Side-chain changes in a nanobody against a GYD domain-containing protein

The target is a GYD domain-containing protein: MSTYIILSNLTDEGAKTLKHNPERIKEVNKEFEALGVKVLSQYAVLGPYDFVNIVEGPDNVQMARIAAELSSRGSVRVLTMAAIPIDEFIGSFQKKTDTAELVTSV

The starting nanobody, numbered sequentially along its chain, is: AVQLQASGGGFVQPGGSLRLSCAASGFTVSTYTMGWFRQAPGKEREFVSYIGAYEDSTRYADSVKGRFTISRDNSKNTVYLQMNSLRAEDTATYYCAKFKLLSLGVSVSDVDYWGQGTQVTVSS

Modelled complex:
């Protein structure tokens, strides 16, 4: 399981559809679980995108397939980013590496 | 294979009741949005009702609100439509539907698989 950030925009068709049933968003979040995706947080946003979703997903290949499936429906366009939790990123600098040995062996 | 077996249609007088059943195989109904559409002769197939994957959320077409109730029995992998206070305009072929995952709408293009259909006739 890895973390992803999904930025999405409604198409004109998607906006019309969602206006008639905005509660469908919660049903879709539950349906993501059938695909192995858990929605951690979700925001409607202002600016160049309409929604931000922070999710846990199985892997890059499956997330790419899911993004293609969503985009093919004509209701949304998505941009999917693989995300690294900040503590994992910070922790990668705390591990002992061969860098210390390379410096001493010169 | 995915199969949807609709049953329970028939002839009924106005004001009467029927219960439709949709037995599913090849998938688990509780993880999908499941529903019913209907088609009268010479008309387009139209949305009737669905039951969603989130807390058994339900949605109804305005024409059937308060008269029809959709439900799901997960142990039987079956969806039901209880139709009460039936009217002549409810006469149609009723189709069980499995909605596409992550689909937003309730049009025929949002449906992944259809059942065979069961006839409901409301006439005095």
């Amino acid at each position: 399981m890895s973390t992803y950030i999904i930025l999405s925009n409604l198409t004109d068709e998607g906006a019309k559809t969602l206006k008639h049933n905005p509660e469908r968003i919660k049903e879709v979040n539950k349906e993501f679980e059938a695909l192995g995706v858990k929605v951690l947080s979700q925001y409607a946003v202002l600016g160049p995108y309409d929604f931000v979703n922070i999710v846990e997903g199985p892997d890059n290949v499956q997330m790419a397939r899911i993004a293609a499936e969503l985009s093919s429906r004509g209701s949304v366009r998505v941009l999917t980013m693989a995300a690294i939790p900040i503590d994992e990123f910070i922790g990668s600098f705390q591990k002992k590496t061969d860098t210390a040995e390379l410096v001493t062996s010169v | 294979a995915v199969q949807l077996q609709a049953s329970g249609g028939g002839f009924v007088q106005p004001g009467g009741s029927l219960r439709l059943s949709c037995a599913a195989s090849g998938f688990t109904v509780s993880t999908y949005t499941m529903g019913w559409f209907r088609q009268a002769p010479g008309k387009e197939r139209e949305f009737v009702s669905y039951i969603g994957a989130y807390e058994d959320s339900t949605r109804y077409a305005d024409s059937v609100k308060g008269r029809f109730t959709i439900s799901r029995d997960n142990s039987k992998n079956t969806v039901y439509l209880q139709m009460n206070s039936l009217r002549a305009e409810d006469t149609a072929t009723y189709y069980c539907a499995k909605f596409k995952l992550l689909s937003l709408g309730v049009s025929v293009s949002d449906v992944d698989y259809w059942g065979q259909g069961t006839q409901v006739t409301v006439s005095s």

All structures and binding effects described here are computed predictions, not experimental findings.

The first design combines p.Tyr54His in the binder's CDR2 with p.Leu104Tyr in CDR3. Tyr54 lies against target Lys26 and Glu27, and Leu104 against target Thr17 and Ser75. The pair makes for a far worse predicted binder than the start. No reliable pose emerges, so neither change can be singled out.

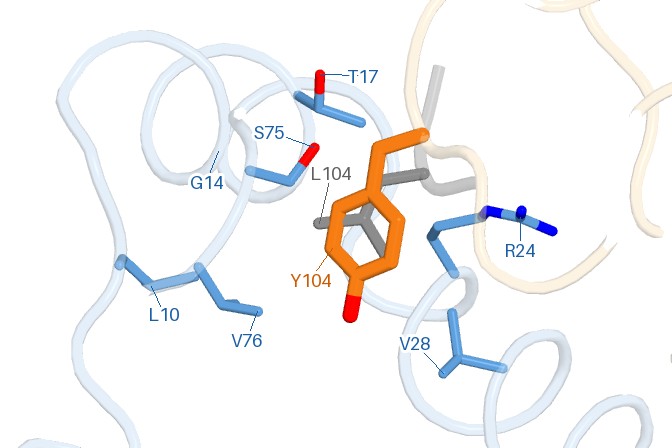
The p.Leu104Tyr change, with the old side chain gray, the new one orange and target residues, including Thr17, Val28 and Ser75, blue. Each close-up shows one of several predicted models, with close polar atoms joined by dashes; the description keeps to bonds found in a majority of the models.

In CDR3, p.Lys100Arg replaces a lysine that only grazes target Arg24, Glu31 and Arg73. The outcome is a predicted loss of binding. The pose is uncertain, but a bulkier cation may sit poorly beside the target's arginines.

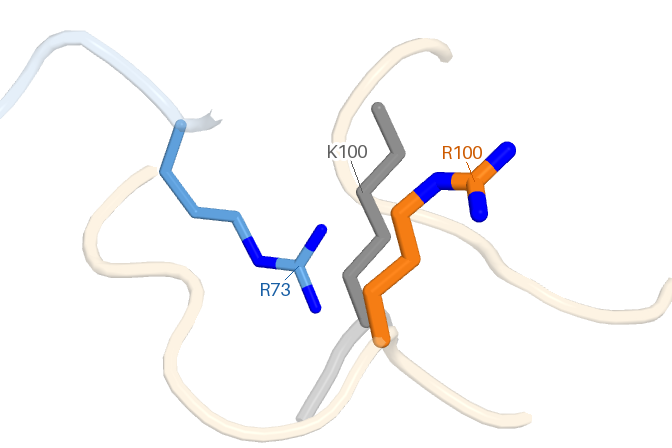
The p.Lys100Arg change beside target Arg73.

The change p.Ser103Ile alters a CDR3 residue whose backbone hydrogen-bonds to target Arg24. It greatly destabilizes the modelled complex. No dependable placement is found, and one possibility is that a branched side chain crowds the backbone's approach.

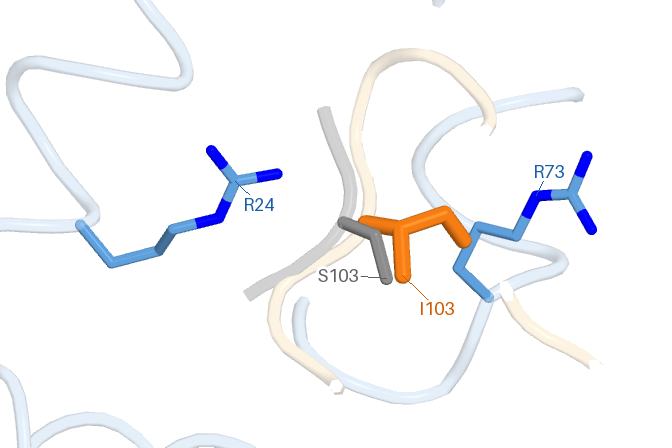
The p.Ser103Ile change with target Arg24 and Arg73.

With p.Leu104Phe, an aromatic ring replaces the leucine touching target Thr17 and Ser75. As a result, predicted affinity is gained, and this design becomes the running best. Phe104 meets target Leu18, Arg24, Val28 and Ser75, while binder Ser103 gains contact with target Arg73. The ring probably fills a largely nonpolar recess more completely. Tyrosine's hydroxyl may suit it less, although that residue is tested only alongside another change.

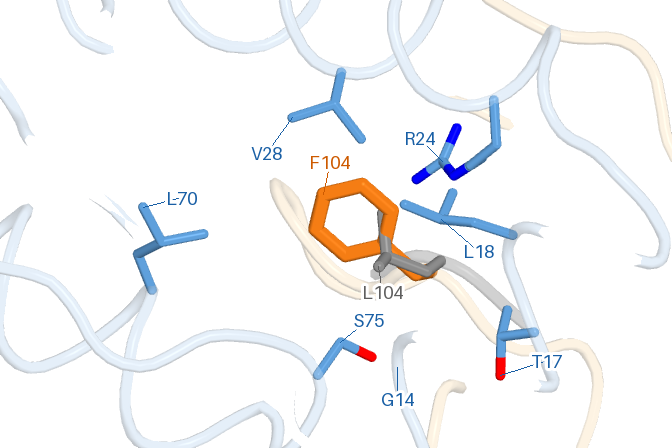
The p.Leu104Phe change among target Thr17, Leu18, Arg24, Val28 and Ser75.

Consider p.Tyr54Arg, which removes the ring resting on target Lys26 and Glu27. Relative to the running best, expected affinity is sharply lowered. The binder has no convincing pose; repulsion from target Lys26 and Lys30 and lost ring packing are both plausible causes.

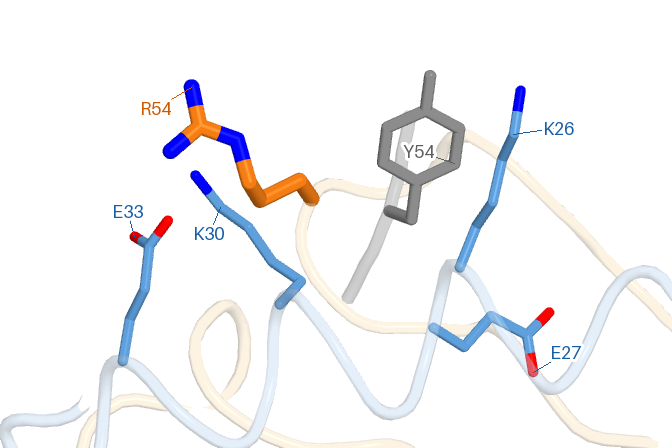
The p.Tyr54Arg change, laid onto the earlier pose, with target Lys26, Glu27 and Lys30.

The change p.Leu102Tyr affects a CDR3 leucine nestled among target Val28, Glu31, Phe32, Leu35 and Leu70, its backbone hydrogen-bonded to Glu31. It makes for a far worse predicted binder. The pose is unresolved, but this mostly hydrophobic pocket probably accommodates a large, polar-tipped ring badly.

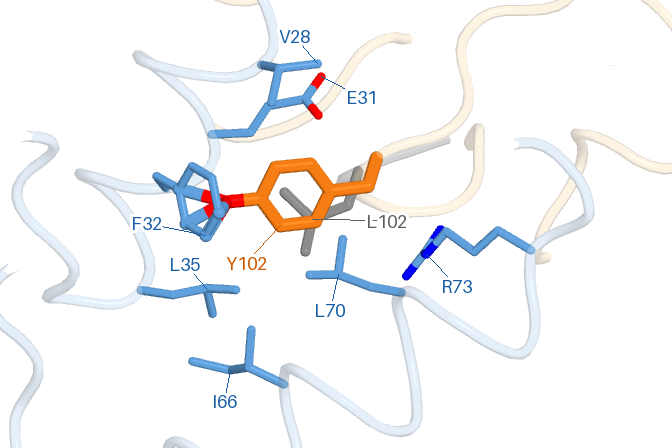
The p.Leu102Tyr change among target Val28, Phe32, Leu35 and Leu70.

The next design pairs p.Tyr50Ile with p.Ser103Arg. Tyr50, in CDR2, hydrogen-bonds to target Asn21 and Glu27, while Ser103 bonds through its backbone to target Arg24 and touches Arg73. The computed outcome is a large loss of binding, with no settled pose. Either the missing tyrosine bonds or a positive charge placed near the target's arginines could be responsible.

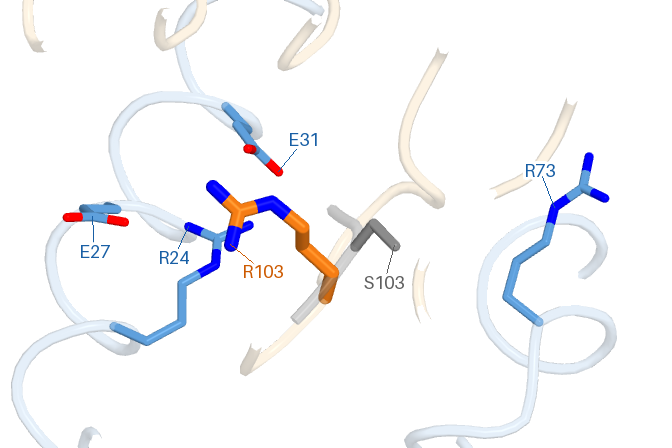
The p.Ser103Arg change with target Arg24, Glu27, Glu31 and Arg73.

Another design joins p.Leu101Val to p.Phe104Leu. Leu101, in CDR3, contacts target Glu31, Ala34 and Leu35 and bonds through its backbone to Arg73; Phe104 occupies the recess by target Leu18 and Val28. Together the changes strongly destabilize the modelled complex, leaving its arrangement uncertain. Returning to Leu104 undoes an earlier gain, and the shorter valine may add to the cost.

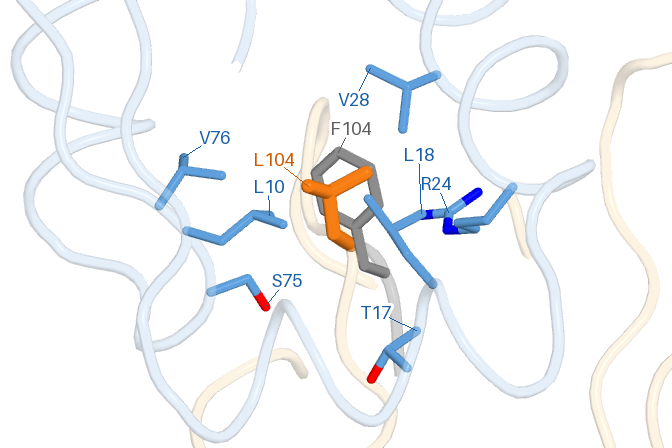
The p.Phe104Leu change among target Leu18, Arg24, Val28 and Ser75.

The same p.Phe104Leu change next accompanies p.Lys100Gly, which removes a lysine lying against the like-charged target Arg73. Much predicted affinity is lost, and no trustworthy pose remains. Any relief of repulsion is apparently outweighed, perhaps by the missing ring or by glycine loosening the loop.

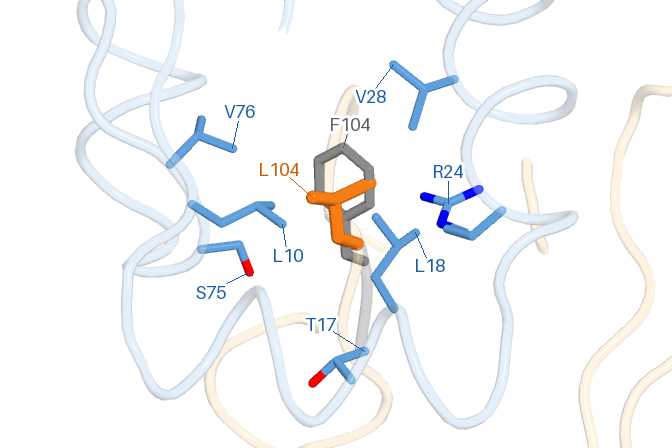
The p.Phe104Leu change with target Thr17, Leu18, Val28 and Ser75.

Consider p.Ser103Ala, at the residue that touches target Arg73 and makes a backbone bond to Arg24. Relative to the running best, predicted affinity is raised, and Ala103 is carried forward with Phe104. Both interactions persist, so the contacts do not explain the gain.

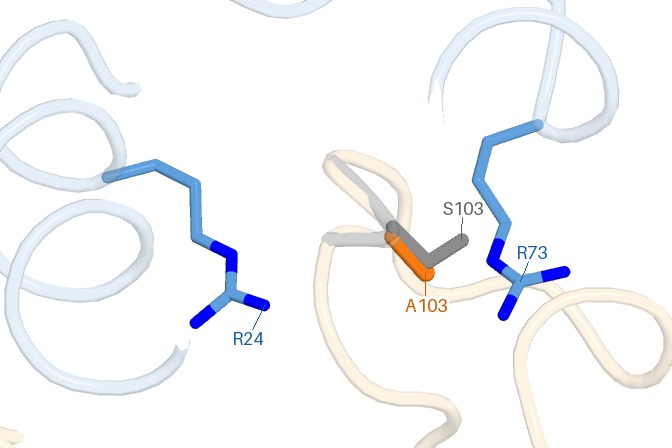
The p.Ser103Ala change with target Arg24 and Arg73.

In CDR2, p.Tyr54Arg is now combined with p.Arg59Met. Tyr54 rests on target Lys26 and Glu27, and Arg59 on target Asn21. The combination makes for a much poorer predicted binder that cannot be reliably placed. Since p.Tyr54Arg is damaging alone, it may suffice here, and the methionine's effect is unknown.

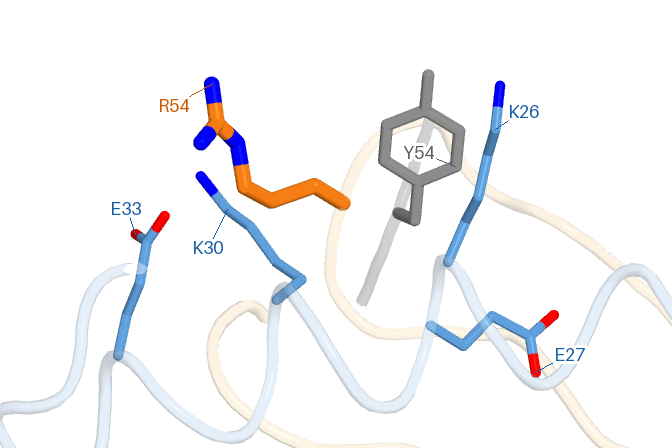
The p.Tyr54Arg change, laid onto the earlier pose, near target Lys26, Glu27, Lys30 and Glu33.

The changes p.Thr33Asp and p.Leu101Glu introduce two acids. Thr33, in CDR1, hydrogen-bonds to target Arg24 and Glu31, and Leu101 lies across target Glu31, Ala34 and Leu35. The outcome is a large predicted loss of binding. Without a clear pose the cause is conjectural, but both carboxylates would approach target Glu31, and a hydrophobic contact would be sacrificed.

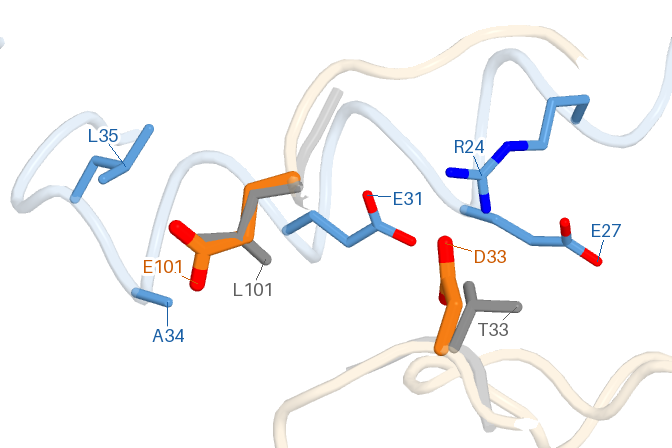
The p.Thr33Asp and p.Leu101Glu changes, laid onto the earlier pose, with target Arg24, Glu31, Ala34 and Leu35.

The following design carries p.Thr31Ser in CDR1 and p.Gly52Ser in CDR2, where the old residues scarcely reach target Glu31 and Glu27, respectively. The pair stabilizes the modelled complex and joins the running best. Ser52 now sits against target Glu27, while Ser31 only brushes target Glu31 and Ala34. Binder Tyr54 takes over from Ala53 in touching target Lys30, binder Ser57 loses its packing against target Glu27, and the charge of binder Lys100 is no longer close to target Arg73. A closer fit along the helix may underlie the gain, though neither serine is tested alone.

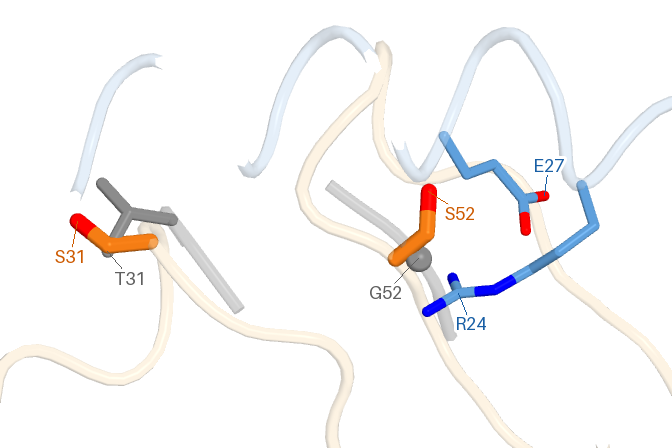
The p.Thr31Ser and p.Gly52Ser changes with target Arg24 and Glu27.

With p.Tyr50Phe, the tyrosine that hydrogen-bonds to target Asn21 and Glu27 keeps its ring but not its hydroxyl. As a result, a great deal of predicted affinity is lost, along with any well-defined pose. This suggests that the hydroxyl's bonds help anchor CDR2.

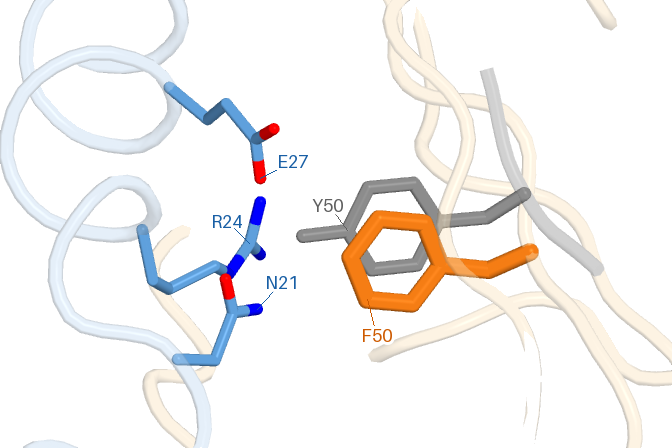
The p.Tyr50Phe change with target Asn21, Arg24 and Glu27.

Consider p.Tyr54Met, replacing the ring that now spans target Lys26, Glu27 and Lys30. Relative to the running best, computed affinity is greatly lowered. Met54 shifts to target Lys30, Glu33 and Ala34, binder Glu55 forms a salt bridge with target Lys30, and binder Leu101 leaves target Ala34. As both methionine and arginine fare badly, the flat ring itself probably matters.

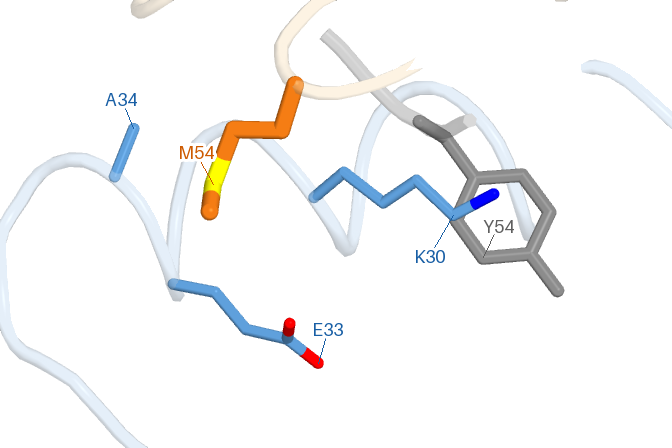
The p.Tyr54Met change, with the old binder laid onto the new pose, beside target Lys30, Glu33 and Ala34.

The change p.Thr33Leu puts a nonpolar side chain where threonine hydrogen-bonds to target Arg24 and Glu31. It makes for a far worse predicted binder. Leu33 touches target Arg24 but forms neither bond, and binder Tyr54 loses contact with target Lys26 and Glu27. This charged spot seems to need a small polar group.

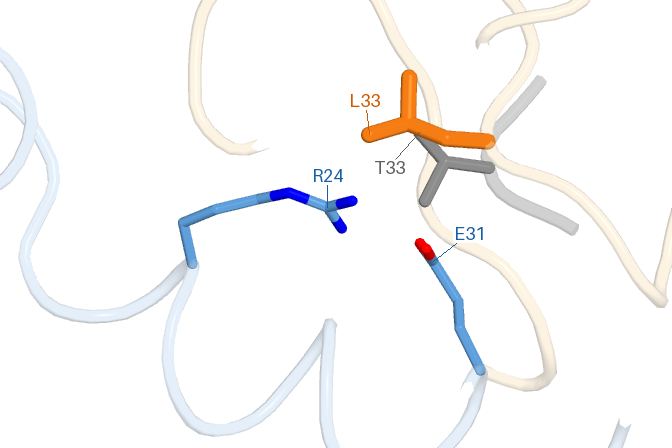
The p.Thr33Leu change with target Arg24 and Glu31.

In p.Leu102Phe, a ring replaces the leucine enclosed by target Val28, Glu31, Phe32, Leu35 and Leu70. The outcome is a predicted loss of binding. Phe102 retains those contacts and the backbone bond and also reaches target Glu69, so lost contacts are not the explanation. Together with the larger loss for tyrosine, this suggests that the pocket prefers leucine's shape and tolerates a hydroxyl poorly.

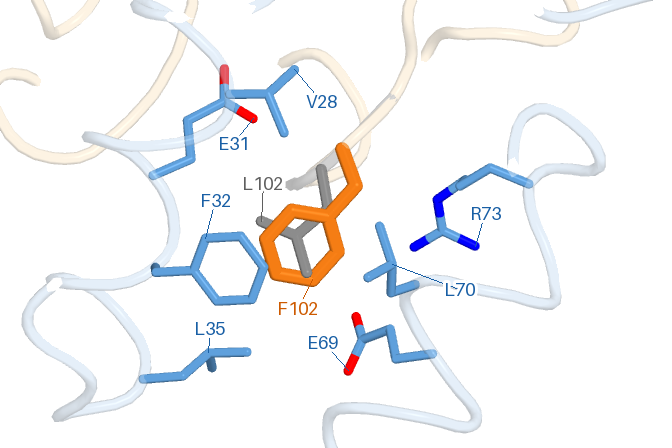
The p.Leu102Phe change among target Val28, Phe32, Leu35, Glu69 and Leu70.

The change p.Ala103Ser restores serine where the backbone bonds to target Arg24. It leaves the stability of the modelled complex about unchanged, and the running best keeps alanine. Ser103 preserves the bond and touches target Arg73, while the charge of binder Lys100 again approaches that arginine. Alanine's earlier advantage may therefore be modest or dependent on context.

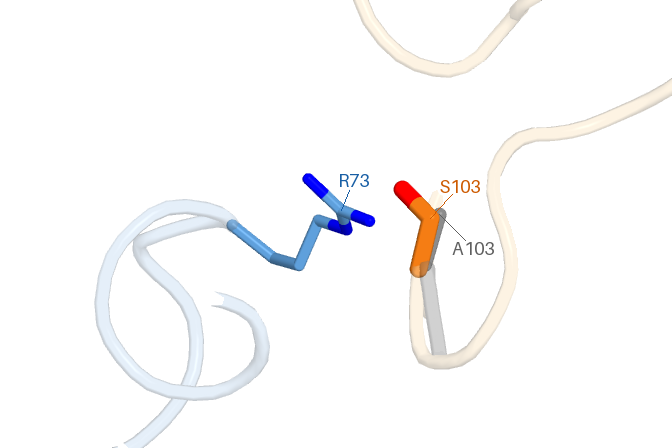
The p.Ala103Ser change beside target Arg73.

The best design overall carries p.Thr31Ser, p.Gly52Ser, p.Ser103Ala and p.Leu104Phe. It has a confidently modelled interface and is predicted to bind far better than the start.

Its sequence is: AVQLQASGGGFVQPGGSLRLSCAASGFTVSSYTMGWFRQAPGKEREFVSYISAYEDSTRYADSVKGRFTISRDNSKNTVYLQMNSLRAEDTATYYCAKFKLLAFGVSVSDVDYWGQGTQVTVSS

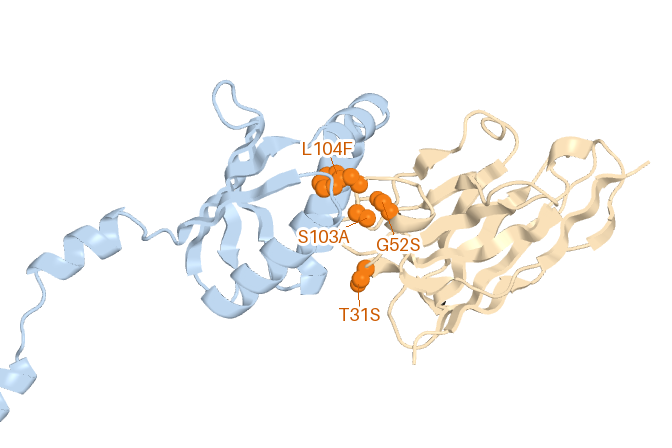
The whole final complex, with the target pale blue, the binder pale orange and side chains that differ from the start as orange spheres.

Against this largely helical site, the predictions favor a hydrophobic CDR3 supported by precise polar contacts. In CDR3 they favor Leu101 across target Ala34 and Leu35, leucine over an aromatic residue at 102, and Phe104 against target Leu18, Ile25 and Val28. Binder position 103, whose backbone bonds to target Arg24, is best kept small, as alanine or serine.

In the other loops they favor Thr33 bonding to target Arg24 and Glu31, Tyr50 bonding to target Asn21 and Glu27, and the Tyr54 ring along target Lys26, Glu27 and Lys30, with serines at binder positions 31 and 52 supported only as a pair. They disfavor removing the binder's hydroxyls at 33 or 50, exchanging the ring at 54 for a flexible chain, placing arginine at 100 and adding bulk at 102 or 103.